# Shaping a Minibinder Against a YbjN Domain-Containing Protein

## The starting design and how it sat

The target was a YbjN domain-containing protein from Mycobacteriales, possibly one domain of a longer chain. The binder was a 93-residue helical minibinder.

Target sequence: MSETTTAEELQARAGACLERYDVPVQVEDGGLGFQYDGALCSLRGVNLAPGLDVLTLTCVLAWDRPLKPQLHKRVAERNAGLQFGSITVIGHDKQADVILRYTFPAAGLDDEALATMLLLVLSGAGRARQGLLP

Starting binder sequence: DDDDDLEKLIIEFLKKFKFSSISELFKLLTKEYEKFKKIRYDDGEEDLSISEFKKELKKAIKKHVKDETEVRIIDFILDTAITIISLRRRRRR

Computed backbone of the complex, before any changes:
């Protein structure tokens, strides 16, 4: 009866790690929603192939910025400083949102390693967001 | 038939898939989501959930893509764009 996929179990472990570090999560349509350093984030466990469960993280670093060459330049500078993930400009009309995305295999990480990875990536997202403030 | 229109759009999306950036996917899926809401308009559901849209996309992908691993990869990439749409809608809250 309780058939939970390994990817769902991995996602639940990641959620528990975040809650241990005082980041409350909400379960939403098969993923986890939360805020970190003011950034709205989503984390999801995904099975890509047999034996390949990954966690994928999306963090919004900026909303509704003018879609101008200076934005692209600032994003490129922040990308160059990232250890984990990549930052993308998503245009909508004359404005853009700036997101950080990172996907990593995590099935073999124990809880301590998983928490370390999550906090390293989220700390990097926070620094990138700080560097993109107006 | 209205589900033919959605399937045609998804088939055209799949043909363009390997050349699409995440920004292009975001714009395409935002447009498809609005079309999907319009098709479901006579149900009286203006706030059609992203969950329902995702479910319909996954059905169409499984119908048109035979390789299970390829289905999972396409689904994963689409989930990235759908996640962005969902985050924007929650921000509006």
């Amino acid at each position: 009866m309780s058939e939970t996929t390994t990817a769902e179990e991995l996602q639940a472990r990641a959620g528990a790690c975040l809650e241990r570090y005082d980041v409350p999560v909400q379960v939403e349509d098969g993923g986890l929603g939360f805020q970190y350093d003011g950034a709205l984030c989503s984390l999801r466990g995904v099975n890509l192939a047999p034996g390949l469960d990954v966690l994928t993280l999306t963090c919004v670093l900026a909303w509704d910025r003018p879609l101008k060459p200076q934005l692209h330049k600032r994003v490129a500078e922040r990308n160059a400083g990232l250890q984990f993930g990549s930052i993308t400009v998503i245009g909508h009309d004359k404005q853009a949102d700036v997101i950080l995305r990172y996907t990593f295999p995590a099935a073999g990480l124990d809880d301590e390693a998983l928490a370390t990875m999550l906090l390293l990536v989220l700390s990097g997202a926070g620094r990138a967001r700080q560097g993109l403030l107006p | 038939d209205d589900d033919d229109d959605l399937e045609k759009l998804i088939i055209e999306f799949l043909k363009k898939f390997k050349f699409s950036s995440i920004s292009e996917l975001f714009k395409l899926l935002t447009k498809e989501y609005e079309k999907f809401k319009k098709i479901r308009y006579d149900d009286g559901e203006e706030d059609l959930s992203i969950s329902e849209f995702k479910k319909e996309l996954k059905k169409a992908i499984k119908k048109h893509v035979k390789d299970e691993t390829e289905v999972r990869i396409i689904d994963f990439i689409l989930d990235t764009a759908i996640t962005i749409i969902s985050l924007r809608r929650r921000r509006r809250r």

Every structure and every binding outcome here was computed from models, not measured, so treat them all as predictions.

The binder's fourth helix lay across target strands. Its Leu87 sat among target Leu40, Ser42, Thr58 and Val60, while Phe76 packed against target Val46, Leu48, Thr56 and Thr103. Near the end of that helix, binder Arg88, Arg90 and Arg91 faced target acids Asp64, Asp97 and Glu28. Helix 2 placed Ile22 and Phe26 on target Ile90, and helix 3 brought Ser51 and Lys54 to target Asp29. Lys54 also sat near target Arg44, a like charge.

Each design below was compared with the baseline, meaning the best design so far.

## R88K, R90K and R91E

This design changed three arginines at the end of helix 4. The model suggested that the trio left affinity for the target lower than before, and the baseline stood. Arg88 had paired with target Asp64 and Asp97, Arg90 with Glu28, and Arg91 with Asp64. The new pose was too uncertain to read contacts from. R91E may have contributed, since it set a negative charge where the target is already acidic.

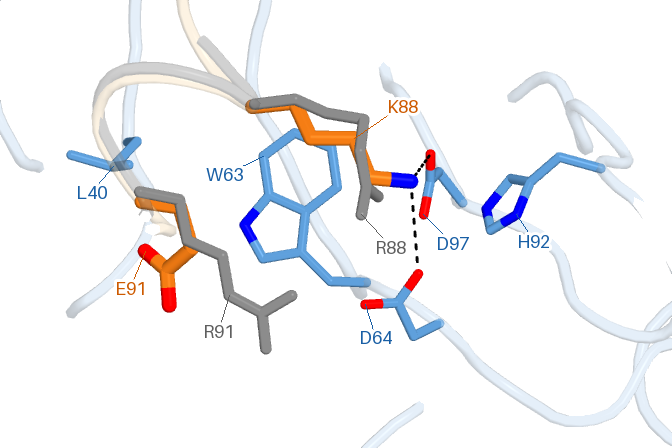
Close-up of R88K and R91E, with the old side chains gray, the new ones orange and target residues Leu40, Trp63, Asp64, His92 and Asp97 blue. Only one of the repeated predictions is pictured each time, with dashes for its possible hydrogen bonds; the description keeps to bonds found in a majority of the models.

## F26Y, F76L and L87V

Three greasy positions changed here, one on helix 2 and two on helix 4. For this binder, the set was predicted to be roughly binding-neutral, so the baseline was kept. Tyr26 lost its hold on target Ile90, Leu76 kept only a faint touch on Thr103, and Val87 still packed on Leu40 and Val60. The binder also shifted: Phe13 reached target Arg101, while Arg88 let go of Trp63, Asp64 and His92. The contacts don't explain why so many losses cost so little.

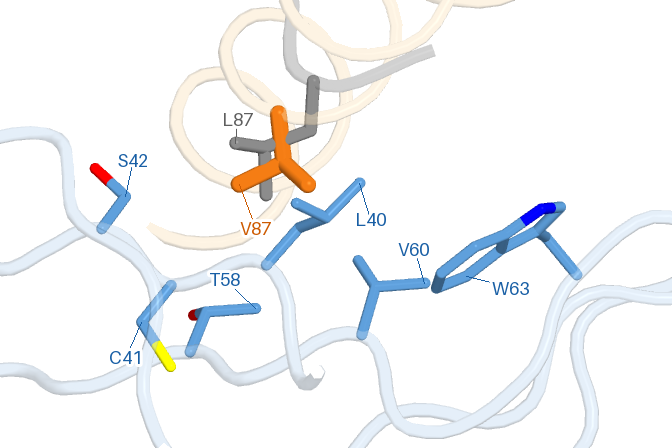
Close-up of L87V beside target residues Leu40, Cys41, Ser42, Thr58, Val60 and Trp63.

## I22T, R72Q and L87N

These substitutions touched helix 2 once and helix 4 twice. Together they were expected to lower affinity for the target by a large margin, and the baseline was unchanged. Ile22 had packed on target Ile90, Arg72 had hydrogen-bonded to Asn47, and Leu87 had filled its mostly greasy pocket. No trustworthy pose emerged. A plausible contributor was L87N, which offered a polar amide to a spot that had held a hydrocarbon side chain.

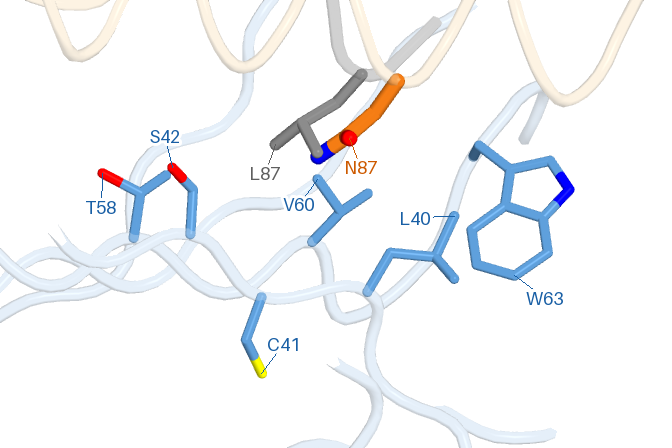
Close-up of L87N beside target residues Leu40, Cys41, Ser42, Thr58, Val60 and Trp63.

## K27Y, R90N and R91V

Here one helix 2 lysine and two helix 4 arginines were replaced. The interaction between the target and this variant was predicted to suffer, so the baseline held. Lys27 had only brushed target Gly91, but Arg90 and Arg91 had made salt bridges to Glu28 and Asp64. The new contacts could not be placed reliably. Neither asparagine nor valine carries a charge, so losing both attractions probably hurt.

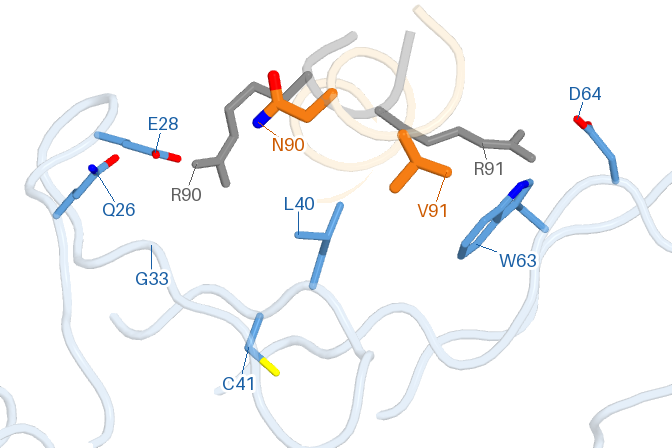
Close-up of R91V and R90N beside target residues Gln26, Glu28, Gly33, Leu40, Cys41, Trp63 and Asp64.

## I22E, E32H and S51L

This design altered helix 2 twice and helix 3 once. The variant's predicted affinity for the target increased, and it became the new baseline. Glu22 still packed on target Ile90 and added a salt bridge to Arg101, a sensible pairing of opposite charges. Leu51 traded Ser51's hydrogen bond with Asp29 for packing on it, while His32 touched nothing steadily. Elsewhere, Ser23 hydrogen-bonded to the backbone of Gly91 and Ser86 to Asp29. The three substitutions came together, so their shares are unknown.

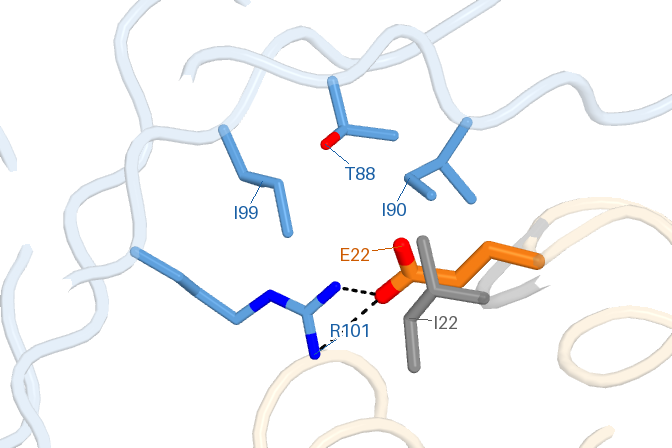
Close-up of I22E beside target residues Thr88, Ile90, Ile99 and Arg101.

## T80Q

A single substitution on helix 4 replaced threonine with the longer glutamine. Following T80Q, computed binding to the target was enhanced, and the change was carried forward. Thr80 had hydrogen-bonded to target Arg101 and packed on it. Gln80 kept the packing but hydrogen-bonded to Thr56 instead. Its extra length probably let it serve both neighbors. Leu87 also gained contact with Cys41, while Ser23 lost its packing on Ile90.

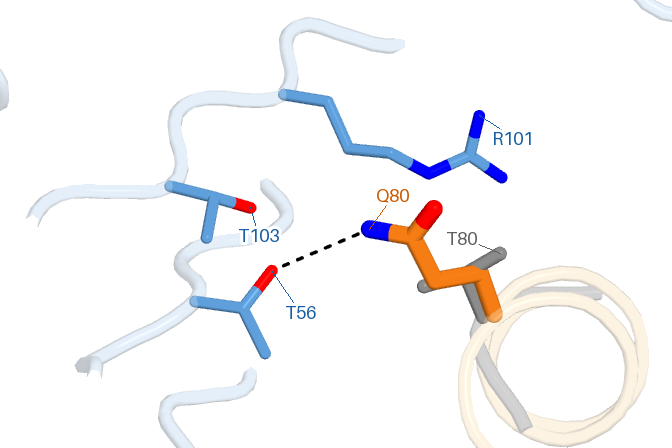
Close-up of T80Q beside target residues Thr56, Arg101 and Thr103.

## K27Q

This lone substitution on helix 2 swapped a charged side chain for a neutral polar one. The model suggested that K27Q left affinity for the target about where it was, so the baseline remained. Lys27 had made no steady contact, whereas Gln27 hydrogen-bonded to the backbone of target Gly91. The contacts don't show why the new bond brought no gain; one possibility is that it merely replaced bonds to water.

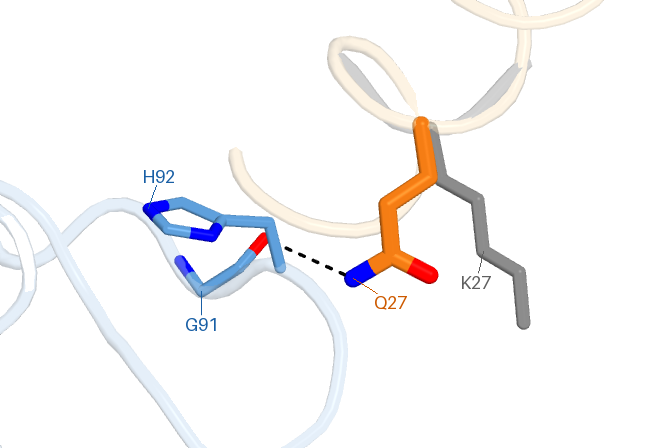
Close-up of K27Q beside target residues Gly91 and His92.

## F26Y

Tested alone, this substitution added one hydroxyl to the helix 2 phenylalanine. For this binder, F26Y was predicted to hinder binding, and the baseline was retained. Phe26 had packed on target Ile90; Tyr26 found no steady partner. Glu22 lost both Ile90 and its salt bridge to Arg101, and Ser23 lost its bond to Gly91. Leu9 and Phe13 picked up contacts with Ile90 and Arg101. The contacts record this rearrangement but not why one hydroxyl would trigger it.

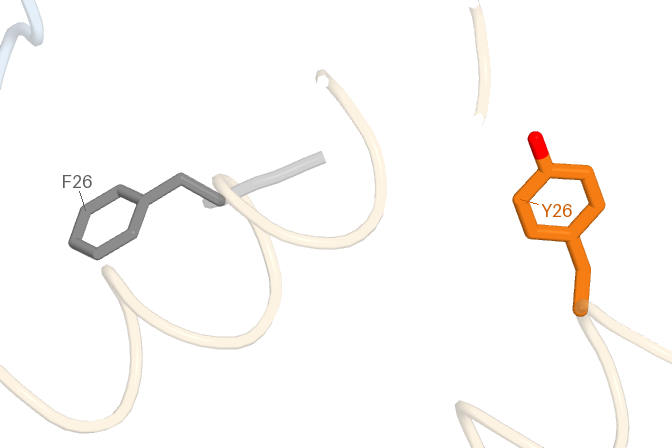
Close-up of F26Y, with the old binder laid onto the new pose and no target residue close enough to be drawn.

## S23Y, S86Y and R91D

Two small serines, on helices 2 and 4, became tyrosines, and a helix 4 arginine became aspartate. The combination was expected to lower affinity for the target sharply, leaving the baseline in place. Tyr23 packed on target Gly91 but lost Ser23's backbone hydrogen bonds, and Tyr86 moved from Asp29 to Glu28. Asp91 still packed on Trp63 but gave up the salt bridge to Asp64. Replacing that attraction with two like charges was a likely part of the cost.

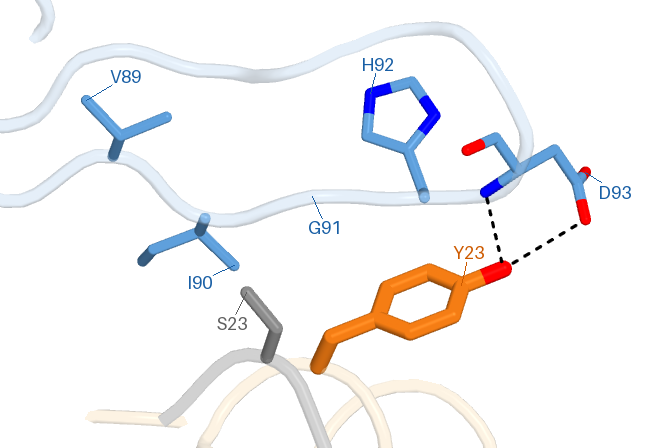
Close-up of S23Y beside target residues Val89, Ile90, Gly91, His92 and Asp93.

## I50R, R88A and R90M

This design changed one residue on helix 3 and two on helix 4. The interaction between the target and the variant was predicted to suffer badly, and the baseline stayed. Arg50 gained a salt bridge to target Asp29, yet Ala88 lost Arg88's grip on Trp63, Asp64, His92 and Asp97. Met90 only grazed Glu28. Alanine has neither the charge nor the reach of arginine, so R88A probably contributed, although the substitutions weren't separated.

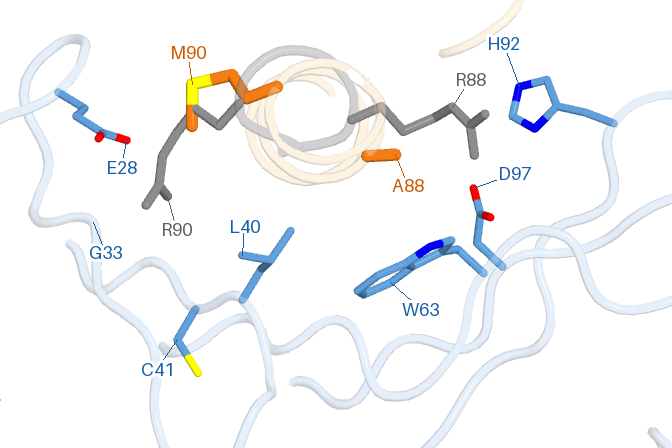
Close-up of R88A and R90M beside target residues Glu28, Gly33, Leu40, Cys41, Trp63, His92 and Asp97.

## T69Y, D79Q and I84F

All three substitutions fell on helix 4. The variant's predicted affinity for the target decreased greatly, so the baseline was not replaced. Tyr69 made no steady contact, and Gln79 still packed on target Arg44 but lost Asp79's salt bridge. Phe84 kept Ile90 and Ile99 and added Asp97. On helices 2 and 3, Glu22, Ser23 and Leu51 each lost a contact. These changes don't clearly account for so large a drop.

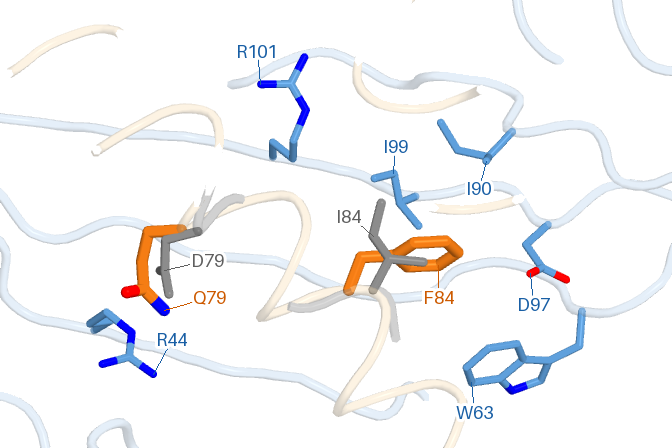
Close-up of I84F and D79Q beside target residues Arg44, Trp63, Ile90, Asp97, Ile99 and Arg101.

## L87P

This single substitution put proline in the middle of the helix 4 contact surface. Following L87P, predicted binding to the target was greatly reduced, and the baseline survived. Leu87 had packed on target Leu40, Cys41, Ser42, Thr58 and Val60. With proline, no dependable pose was found. Proline fits poorly within a helix, so it probably disturbed the helix as well as removing leucine's side chain.

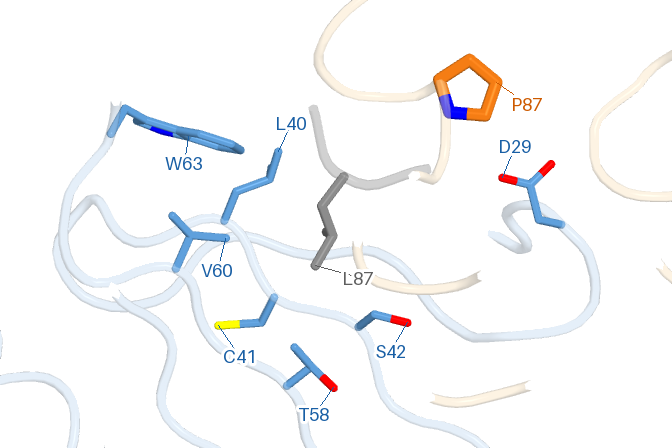
Close-up of L87P, with the variant laid onto the earlier design's pose, beside target residues Asp29, Leu40, Cys41, Ser42, Thr58, Val60 and Trp63.

## E22A, S23T and I84E

Two neighbors on helix 2 changed along with one residue on helix 4. The model suggested that this trio left affinity for the target far lower than before; the baseline was kept. Glu22 had bridged to target Arg101, Ser23 had bonded to the backbone of Val89 and Gly91, and Ile84 had packed on Ile90 and Ile99. The variant's pose was unclear. I84E may have hurt by putting a charge against two greasy isoleucines.

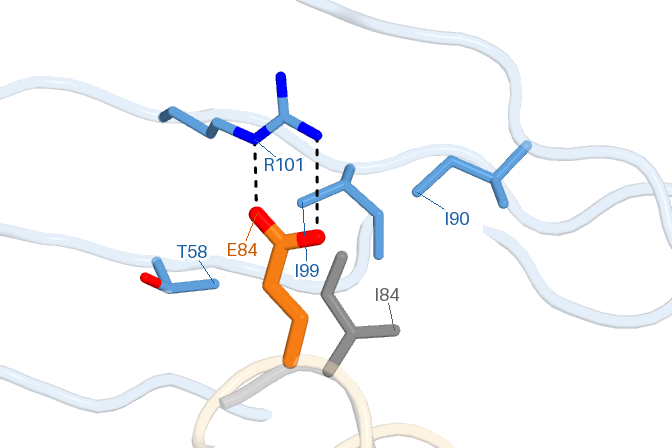
Close-up of I84E beside target residues Thr58, Ile90, Ile99 and Arg101.

## T83V, L87Q and R93L

This design changed two helix 4 residues and one in the loop after it. For this binder, the set was predicted to hinder binding severely, and the baseline persisted. Thr83 had packed on target Thr58, Leu87 had filled its pocket, and Arg93 had bridged to Glu28. No reliable contacts replaced them. Glutamine's polar end likely suited the Leu87 pocket poorly, and R93L removed a favorable charge.

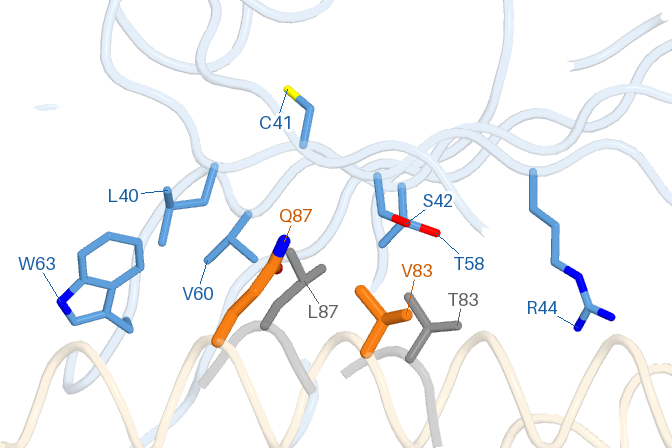
Close-up of L87Q and T83V beside target residues Leu40, Cys41, Ser42, Arg44, Thr58, Val60 and Trp63.

## I50H, T83Q and R91Y

One helix 3 residue and two on helix 4 were substituted. The set was expected to lower affinity for the target by a wide margin, so the baseline continued. His50 lost target Asp29, while Gln83 hydrogen-bonded to Ser42 and Thr58. Tyr91 kept Trp63 but not the salt bridge to Asp64, and that lost charge was a plausible cost. The binder also shifted, breaking the Glu22 and Ser23 contacts as Leu9 and Phe13 gained others.

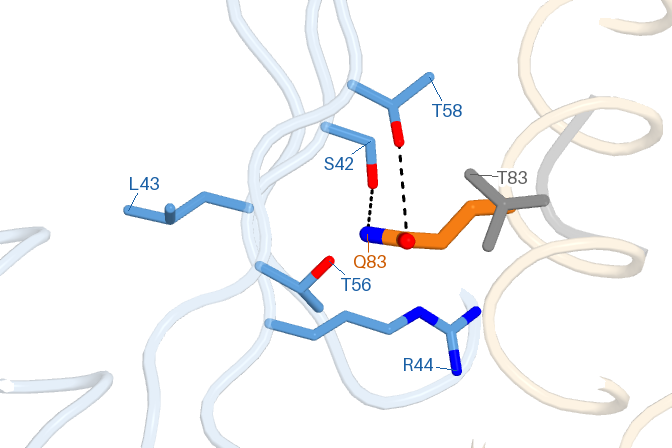
Close-up of T83Q beside target residues Ser42, Leu43, Arg44, Thr56 and Thr58.

## E22L, S23T and D79F

Helix 2 changed at two adjacent positions and helix 4 at one. The interaction between the target and this variant was predicted to suffer, and the baseline was left alone. Leu22 packed on target Ile90 and Arg101 without Glu22's salt bridge. Thr23 kept its bond to the backbone of Val89 but not Gly91. Phe79 packed on Arg44, again without a salt bridge. Ile50, Gln80 and Ile84 each lost a contact too, and nothing shows which loss mattered most.

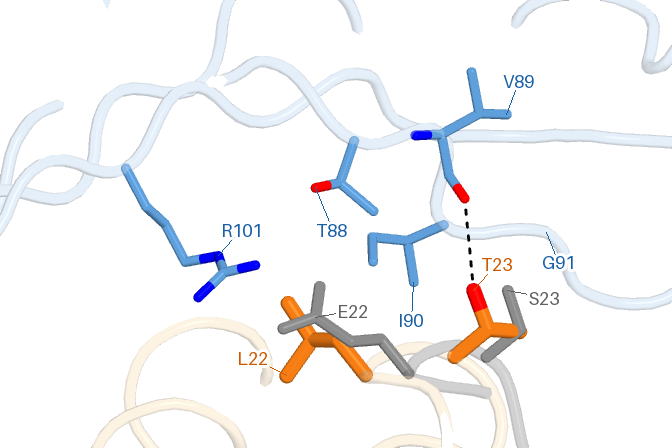
Close-up of E22L and S23T beside target residues Thr88, Val89, Ile90, Gly91 and Arg101.

## K54E, D79V and R90M

This design changed helix 3 once and helix 4 twice. The variant's predicted affinity for the target increased, making it the new baseline. Lys54 had sat uneasily near target Arg44; Glu54 formed a salt bridge with it, a swap of repulsion for attraction that may have helped. Val79 packed on Arg44 and Val46, and Met90 kept Arg90's packing on Glu28, Gly33 and Leu40. Glu22 and Ser23 lost their contacts, while Phe13 gained Ile90. The three contributions can't be separated.

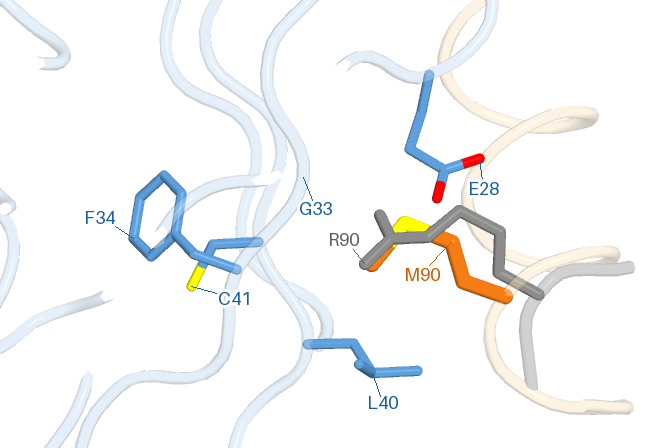
Close-up of R90M beside target residues Glu28, Gly33, Phe34, Leu40 and Cys41.

## K16L, F26Y and K27Q

One substitution fell on helix 1 and two on helix 2. Following this set, computed binding to the target was reduced, so the baseline was kept. Leu16 found no steady contact, but Tyr26 packed on target Ile90 and His92, and Gln27 bonded to the backbone of Gly91. Glu22 and Ser23 regained their partners. In exchange, Phe13 lost Ile90 and Phe76 lost Val46 and Thr56. Weaker greasy packing may explain the drop, though the contacts don't settle it.

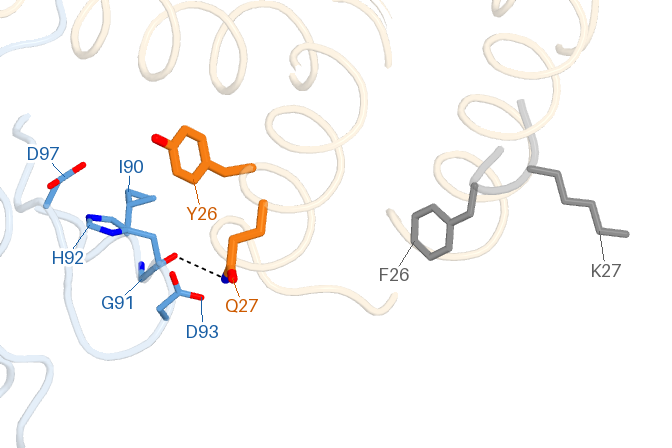
Close-up of F26Y and K27Q, with the old binder laid onto the new pose, beside target residues Ile90, Gly91, His92, Asp93 and Asp97.

## The best design

The overall best was the design that introduced K54E, D79V and R90M, on top of I22E, E32H, S51L and T80Q. Its affinity was predicted to be far higher than the starting design's.

Final binder sequence: DDDDDLEKLIIEFLKKFKFSSESELFKLLTKHYEKFKKIRYDDGEEDLSILEFEKELKKAIKKHVKDETEVRIIDFILVQAITIISLRRMRRR

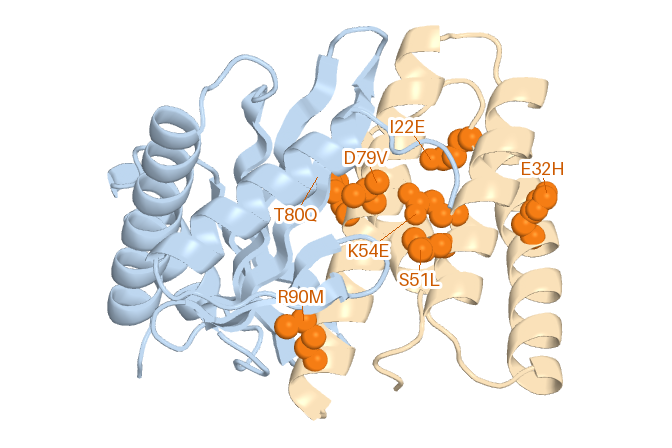
The whole final complex, with the target pale blue, the binder pale orange and the side chains that differ from the start shown as orange spheres.

## What this target wants from a binder

The predictions favor a helix across the strands with greasy side chains at its center. Position 87 is the clearest case: leucine fills the pocket of target Leu40, Cys41, Ser42, Thr58 and Val60. Proline alone was sharply unfavorable there, and asparagine and glutamine appeared only in poor combinations. Valine came through in a neutral one. Phe76 and Ile84 extend this greasy surface, though no substitution at either was tested alone.

Around that core, charge should complement the target. Arginine at 88 and 91 suits acidic Asp64 and Asp97, and every combination that replaced either one was predicted to be worse. Position 90 is more forgiving: methionine appeared in both a poor set and the best design. Near target Arg44, glutamate at 54 looks better than lysine, and valine at 79 is acceptable within the winning set.

Glutamine at 80 has the firmest support among the gains, because it was tested alone. On helix 2, phenylalanine at 26 is preferred to tyrosine, while lysine or glutamine at 27 made little difference. Glutamate at 22 arrived with a gain, but its salt bridge was absent from the final pose, so its value remains uncertain.

Above all, the predictions advise against proline in the contact helix, polar side chains in the Leu87 pocket, and negative charge facing the target's acids.